The target is 50S ribosomal protein L34e from a Syntrophomonadaceae bacterium.

Target sequence: MKPKKKVSPKRNEIIRRMGNAIREGNAMLDRYAVRLKEGTRCGVCSREGRTMVRLAYNDGQEAYLGKTCARYVLDYANSDAIS

Starting nanobody, numbered sequentially: QVQLQESGGGLEQPGGSLRLSCATSGVRFHTAITGWYRQAPGKQRELVATFRNPGNTNYADFVEGRFTISRDNAKNTVYLQMNGLRPEDTAVYYCHAEEPDVFERTSKNYWGQGTQVTVSS

In silico complex, binder last:
């Protein structure tokens, strides 16, 4: 059972948008996370961290994701009914 | 349990076409890097094409625009459309999938069993 911590409807919407962008080929995660020199806010939960993976959109937009939020996005992208 | 199952190989004449398919299961398909490699007799396995998303595909120089990699996300399947076949394209073609572990900085690599492509001279 996936633990259901308090994930707001707003955060769930962001996770779905990011995961769908990946499935549709409109966004791509970098291969590996990096340790950033400065704290950066997660694009899903807004928590600050330094170990982040970049999500890059085809239109040049980008977001950074912490470990937990990146896992949620990856799980959503790969666990849809068509996988 | 991961499976990569190639199909579509066979015998063709020079200038002919083949479409290779690779059906995948157990792979995190939408975030994997998928591709095709080939190995001709007496040669090392070499990259043919990779697909990460529609805007991020790469081809070996020898492809010279003749092959196209694509994906059908609904079927978890990767294709290689091969046009303008030459005798030099004769090889076993292998489907490949790489699953990065984004935070551990490692990858898992999976290979199909291969499908033979033969182009007669």
């Amino acid at each position: 059972m996936k633990p259901k911590k308090k994930v707001s409807p707003k955060r769930n919407e962001i996770i779905r948008r990011m995961g769908n962008a990946i499935r549709e080929g409109n966004a791509m995660l970098d291969r590996y996370a990096v340790r950033l020199k400065e704290g950066t806010r997660c694009g899903v939960c807004s928590r600050e961290g330094r170990t982040m993976v970049r999500l890059a959109y085809n239109d040049g937009q980008e977001a950074y994701l912490g470990k937990t939020c990146a896992r949620y996005v990856l799980d959503y992208a790969n666990s849809d009914a068509i996988s | 349990q991961v499976q990569l199952q190639e199909s579509g190989g066979g015998l063709e004449q020079p200038g002919g076409s083949l479409r290779l398919s690779c059906a995948t299961s157990g792979v995190r398909f939408h975030t994997a890097i998928t591709g095709w490699y080939r190995q001709a007799p007496g040669k090392q396995r070499e990259l043919v094409a990779t697909f990460r998303n529609p805007g991020n595909t790469n081809y070996a120089d020898f492809v010279e625009g003749r092959f196209t990699i694509s994906r059908d996300n609904a079927k978890n399947t990767v294709y290689l459309q091969m046009n303008g076949l030459r005798p030099e394209d004769t090889a076993v073609y292998y489907c490949h999938a790489e699953e990065p572990d984004v935070f551990e900085r490692t990858s898992k690599n999976y290979w199909g069993q291969g499908t033979q492509v033969t182009v007669s001279s």

The structures and binding effects described here all come from computation, not from experiment.

The first design, P54S+F103V, is predicted to impair binding severely. In the starting nanobody, P54 in CDR2 rests against target G25, while F103 in CDR3 nestles among target A33, T51, V53, G66, K67 and A70. The mutant has no reliable modelled pose. Valine may be too short to fill the space of the ring, though the loss of the rigid proline could also matter.

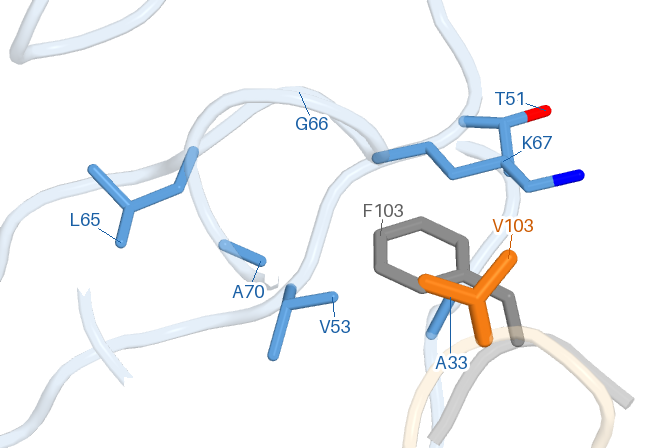
F103V near target A33, V53 and K67, with the old side chain in gray, the new one in orange and target residues in blue. Here and below, any dashes link polar atoms that lie close in one sampled model; the text follows the consensus of the predictions, so the two can differ.

P100S+T106M, both in CDR3, is predicted to be strongly deleterious. P100 originally lies against target R31, and T106 only grazes target Y32. With both replaced, the nanobody cannot be placed with confidence. Removing proline may loosen the loop, or methionine may crowd it.

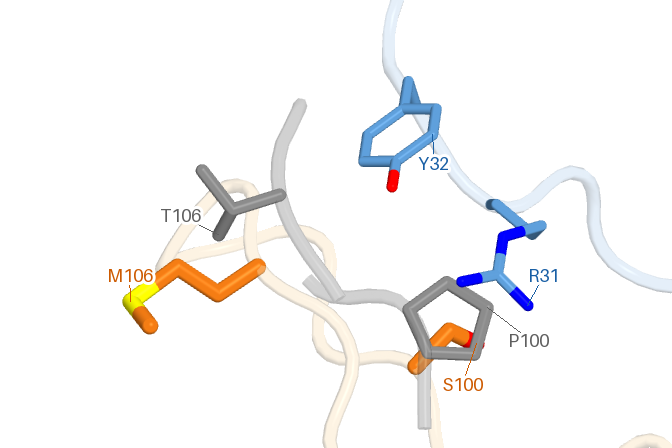
P100S+T106M beside target R31 and Y32.

With P54A+S107D, predicted binding falls sharply. Before the change, P54 touches target G25 and S107 in CDR3 hydrogen-bonds to target Y32; afterwards, the pose is uncertain. Alanine frees a backbone that proline restrains, and aspartate puts a charge in place of a small hydroxyl, so either could be responsible.

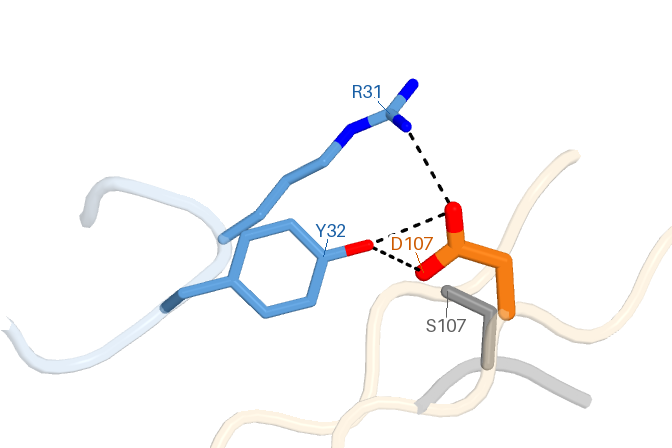
S107D next to target R31 and Y32.

R28K+N53E is predicted to impair binding. In CDR1, lysine keeps the arginine's contact with target N78 and also reaches target I82. In CDR2, N53 brushes target G25, A27, M28 and N58, whereas glutamate brushes only M28. Elsewhere, the nanobody's V102 gains contact with target R31, but its S107 loses the hydrogen bond to target Y32, which may account for some of the cost.

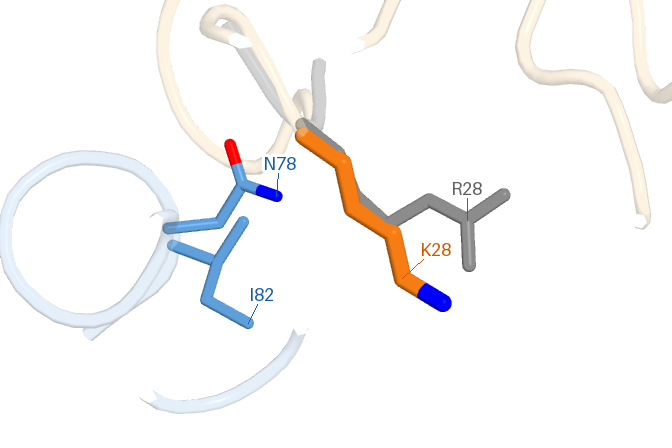
R28K with target N78 and I82.

The CDR3 pair V102Y+F103Q is predicted to be deleterious. V102 normally sits against target Y32, A33 and V53, and forms a backbone-to-backbone hydrogen bond with that alanine. No trustworthy pose emerges for the mutant. A bulkier residue at 102 and a polar one at 103 plausibly fit this largely nonpolar patch less well.

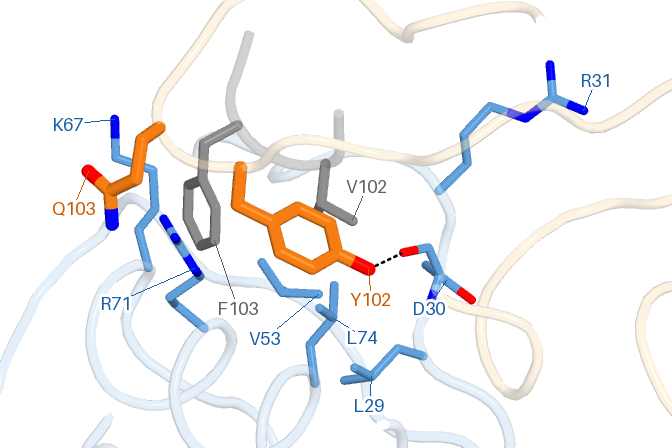
V102Y+F103Q shown with target R31, V53, K67 and L74.

R52S+F103R is expected to impair binding greatly. R52 in CDR2 starts out lying against target M28, and F103 lies beside target K67; where their replacements sit is unclear. Serine probably cannot reach the methionine, and arginine at 103 would bring a positive charge close to the lysine.

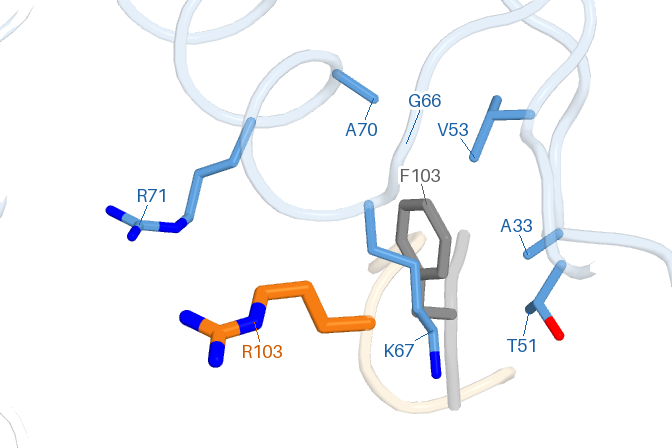
F103R among target A33, V53, K67 and R71.

For E104Y+S107Y, the prediction is a large loss of binding. E104 in CDR3 only skims target K67 in the starting design, while S107 bonds to target Y32. The double mutant has no dependable pose. It gives up a negative charge near the lysine and adds bulky rings, and this design cannot separate those effects.

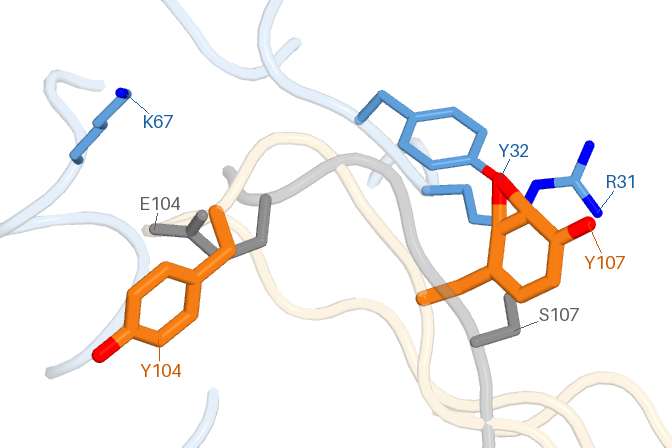
E104Y+S107Y near target R31, Y32 and K67.

R28V alone is predicted to be highly deleterious. Arginine lies along target N78, a contact that lysine also makes, but valine leaves the pose unresolved. A short, branched side chain may lack the reach this position needs, or the positive charge may matter.

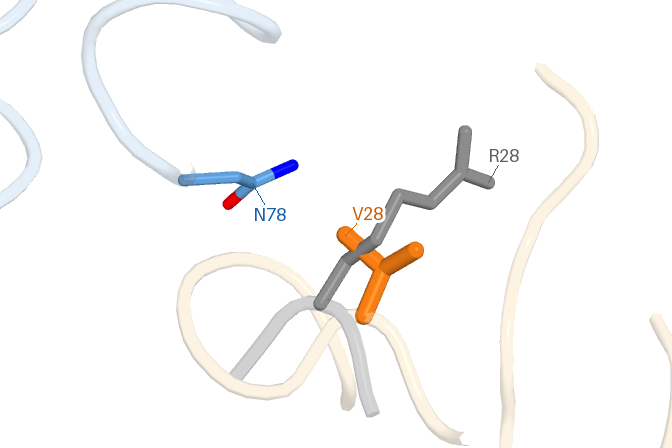
R28V beside target N78.

On its own, S107Y is predicted to impair binding severely, so the earlier pair does not need E104Y to explain its result. The serine's hydrogen bond to target Y32 gives way to an uncertain pose. Tyrosine also has a hydroxyl, but probably holds it too far out to make the same bond.

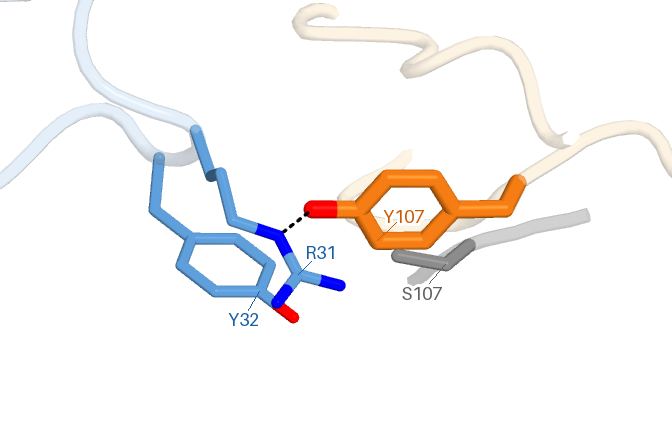
S107Y with target R31 and Y32.

S107W is predicted to be strongly deleterious as well. Again, no convincing pose replaces the one with serine bonded to target Y32. Taken together, the tyrosine and tryptophan results suggest that position 107 has little room for an aromatic ring.

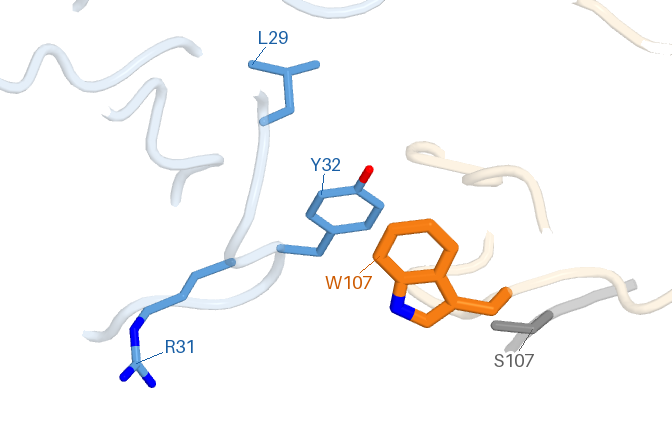
S107W near target L29, R31 and Y32.

H30F+N53I is predicted to improve binding, and it replaces the starting nanobody as the working design. In CDR1, phenylalanine keeps the histidine's contacts with target R23 and N78, including the backbone hydrogen bond to the latter, and also reaches target A81. Isoleucine settles against target G25 and M28, which asparagine only brushed. Both mutations add nonpolar surface at the interface, a plausible reason for the gain, though neither can be credited alone.

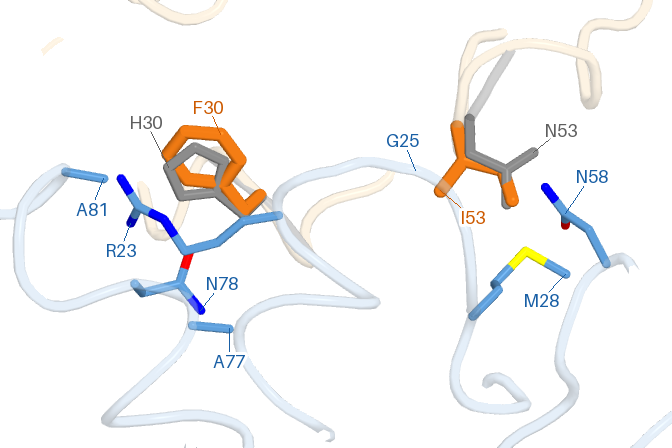
H30F+N53I with target R23, G25, M28, N78 and A81.

Adding R105Y is predicted to be beneficial, and this CDR3 mutation joins the working design. Arginine lies against target Y32 and hydrogen-bonds to the backbone of target A33. Tyrosine gives up that bond and makes close contact with both residues. A flat, less flexible ring may suit this surface better, and removing a positive charge could help against so basic a target.

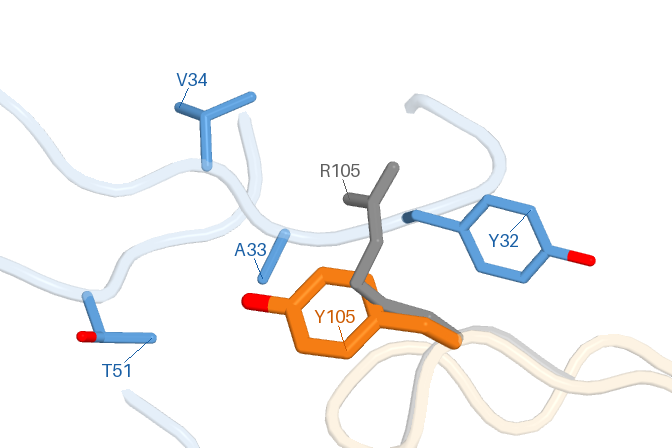
R105Y beside target Y32, A33, V34 and T51.

F103I+Y105M is predicted to impair binding greatly relative to the new working design. The nanobody shifts: isoleucine leaves the site that F103 filled, touching target R71 and making a backbone hydrogen bond to target K67, while methionine moves in against target A33, T51, M52, V53 and K67. New contacts form elsewhere, but the nanobody loses the hydrogen bonds from F29 to target N78 and from R52 to target L29, as well as N56's contact with target M28. Repacking CDR3 seems to pull the other loops out of place.

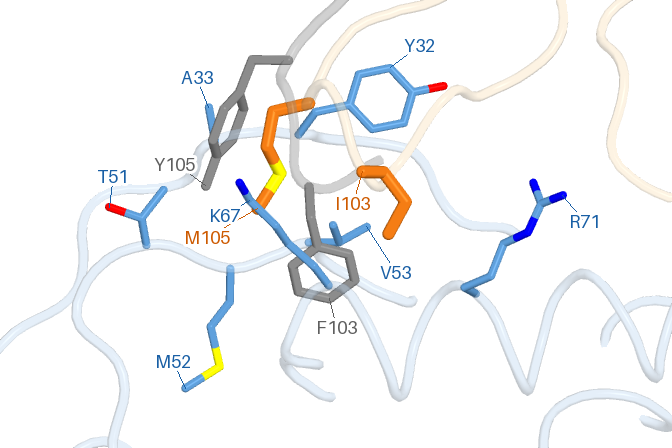
F103I+Y105M near target A33, V53, K67 and R71, with the old nanobody overlaid on the new pose.

A steep drop in predicted binding follows E98I. This CDR3 glutamate forms a salt bridge with target R31, whereas isoleucine finds no lasting partner. The pose shifts, adding contacts with target I22, M28 and L74 but breaking the hydrogen bonds from R28 and R52 to the target backbone. The charge pair probably helps hold the nanobody in position.

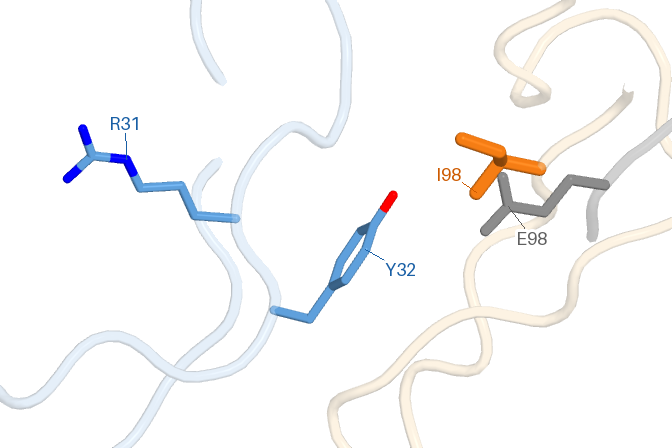
E98I next to target R31 and Y32.

I53L is predicted to be highly deleterious. Leucine touches target G25 and M28 just as isoleucine does, and the nanobody's Y105 even gains a hydrogen bond to the backbone of target A33. The contacts do not explain this result.

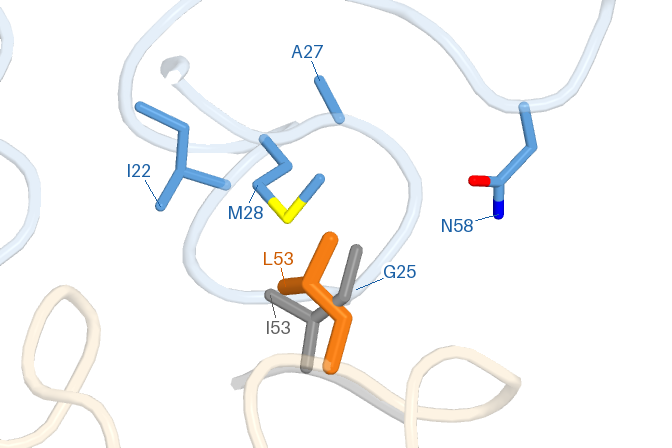
I53L among target I22, G25, A27 and M28.

T31P, in CDR1, is expected to weaken binding substantially. Threonine touches target L74 and hydrogen-bonds to target N78; proline keeps only the first contact. The nanobody's F30 picks up target I22, but its R28 loses the bond to the backbone of target L74. The missing hydroxyl and a constrained backbone are both plausible causes.

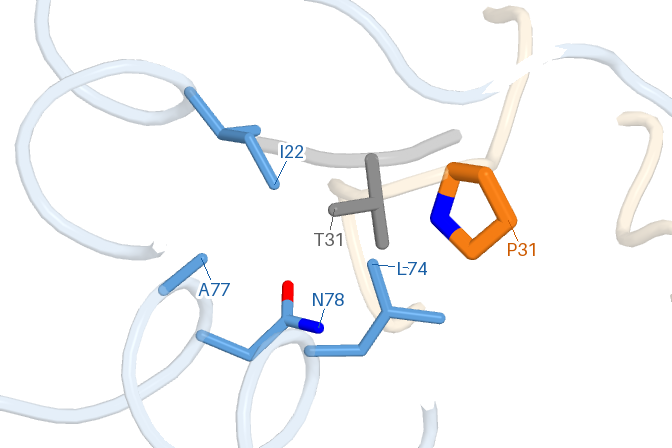
T31P with target I22, L74, A77 and N78.

F103Y+Y105R is predicted to impair binding severely. Tyrosine at 103 hydrogen-bonds to the backbones of target V53, L65 and K67, but loses the phenylalanine's packing against target M52, V53 and A70. Arginine at 105 recovers its bond to target A33 while undoing a favorable mutation, so F103Y cannot take all the blame. The new hydrogen bonds apparently do not repay the lost nonpolar contact.

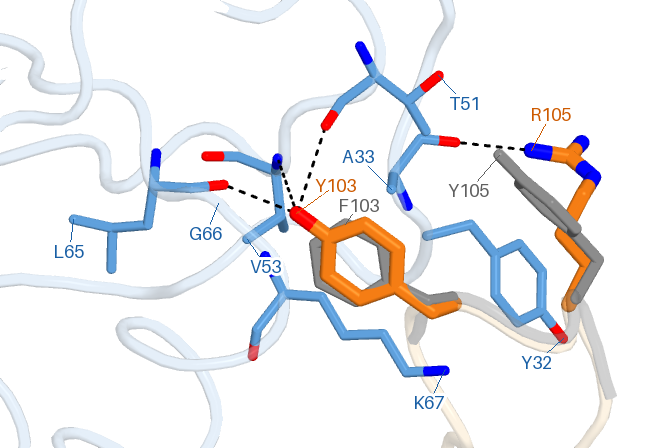
F103Y+Y105R near target Y32, A33, V53, L65 and K67.

The best design overall is H30F+N53I+R105Y. It is predicted to bind far better than the starting nanobody, with moderate confidence in the modelled interface.

Final sequence: QVQLQESGGGLEQPGGSLRLSCATSGVRFFTAITGWYRQAPGKQRELVATFRIPGNTNYADFVEGRFTISRDNAKNTVYLQMNGLRPEDTAVYYCHAEEPDVFEYTSKNYWGQGTQVTVSS

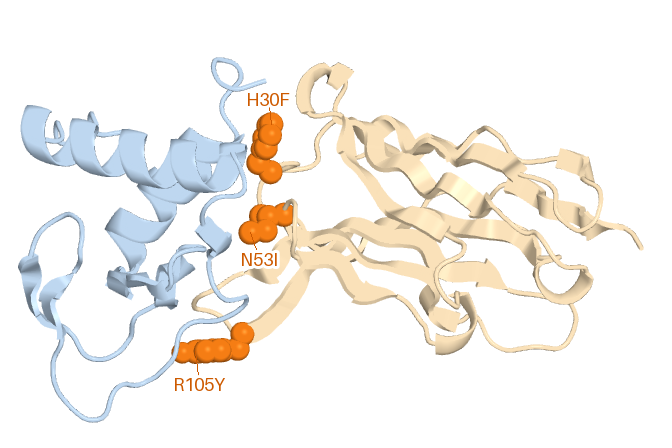
The whole final complex, with the target in pale blue, the nanobody in pale orange and the H30F, N53I and R105Y side chains as orange spheres.

Against this target, the predictions favor close nonpolar packing held in place by specific polar contacts. In CDR3, that means valine at 102 and phenylalanine at 103 around target A33 and V53, and tyrosine at 105 against target Y32. The same loop calls for an acid at 98 to pair with target R31 and a small hydroxyl at 107 for target Y32. P100 and E104, which ends up in a salt bridge with target K67, look worth keeping, although neither is changed alone.

In CDR1, the predictions favor a long, positive residue at 28, where arginine pairs with target D75 in the final model, and threonine at 31 to join the backbones of F29 and F30 in bonding to target N78. Phenylalanine at 30 and isoleucine at 53 are favored as a pair, with the isoleucine joining R52, P54 and N56 of CDR2 over target G25 and M28.

The changes to avoid are large rings at 107, loss of the charge at 98, valine at 28 and proline at 31. Every design that replaces F103 also fares worse, though always alongside a second mutation. Even a conservative swap deserves checking, since leucine at 53 keeps the same neighbors yet is predicted to bind far less well.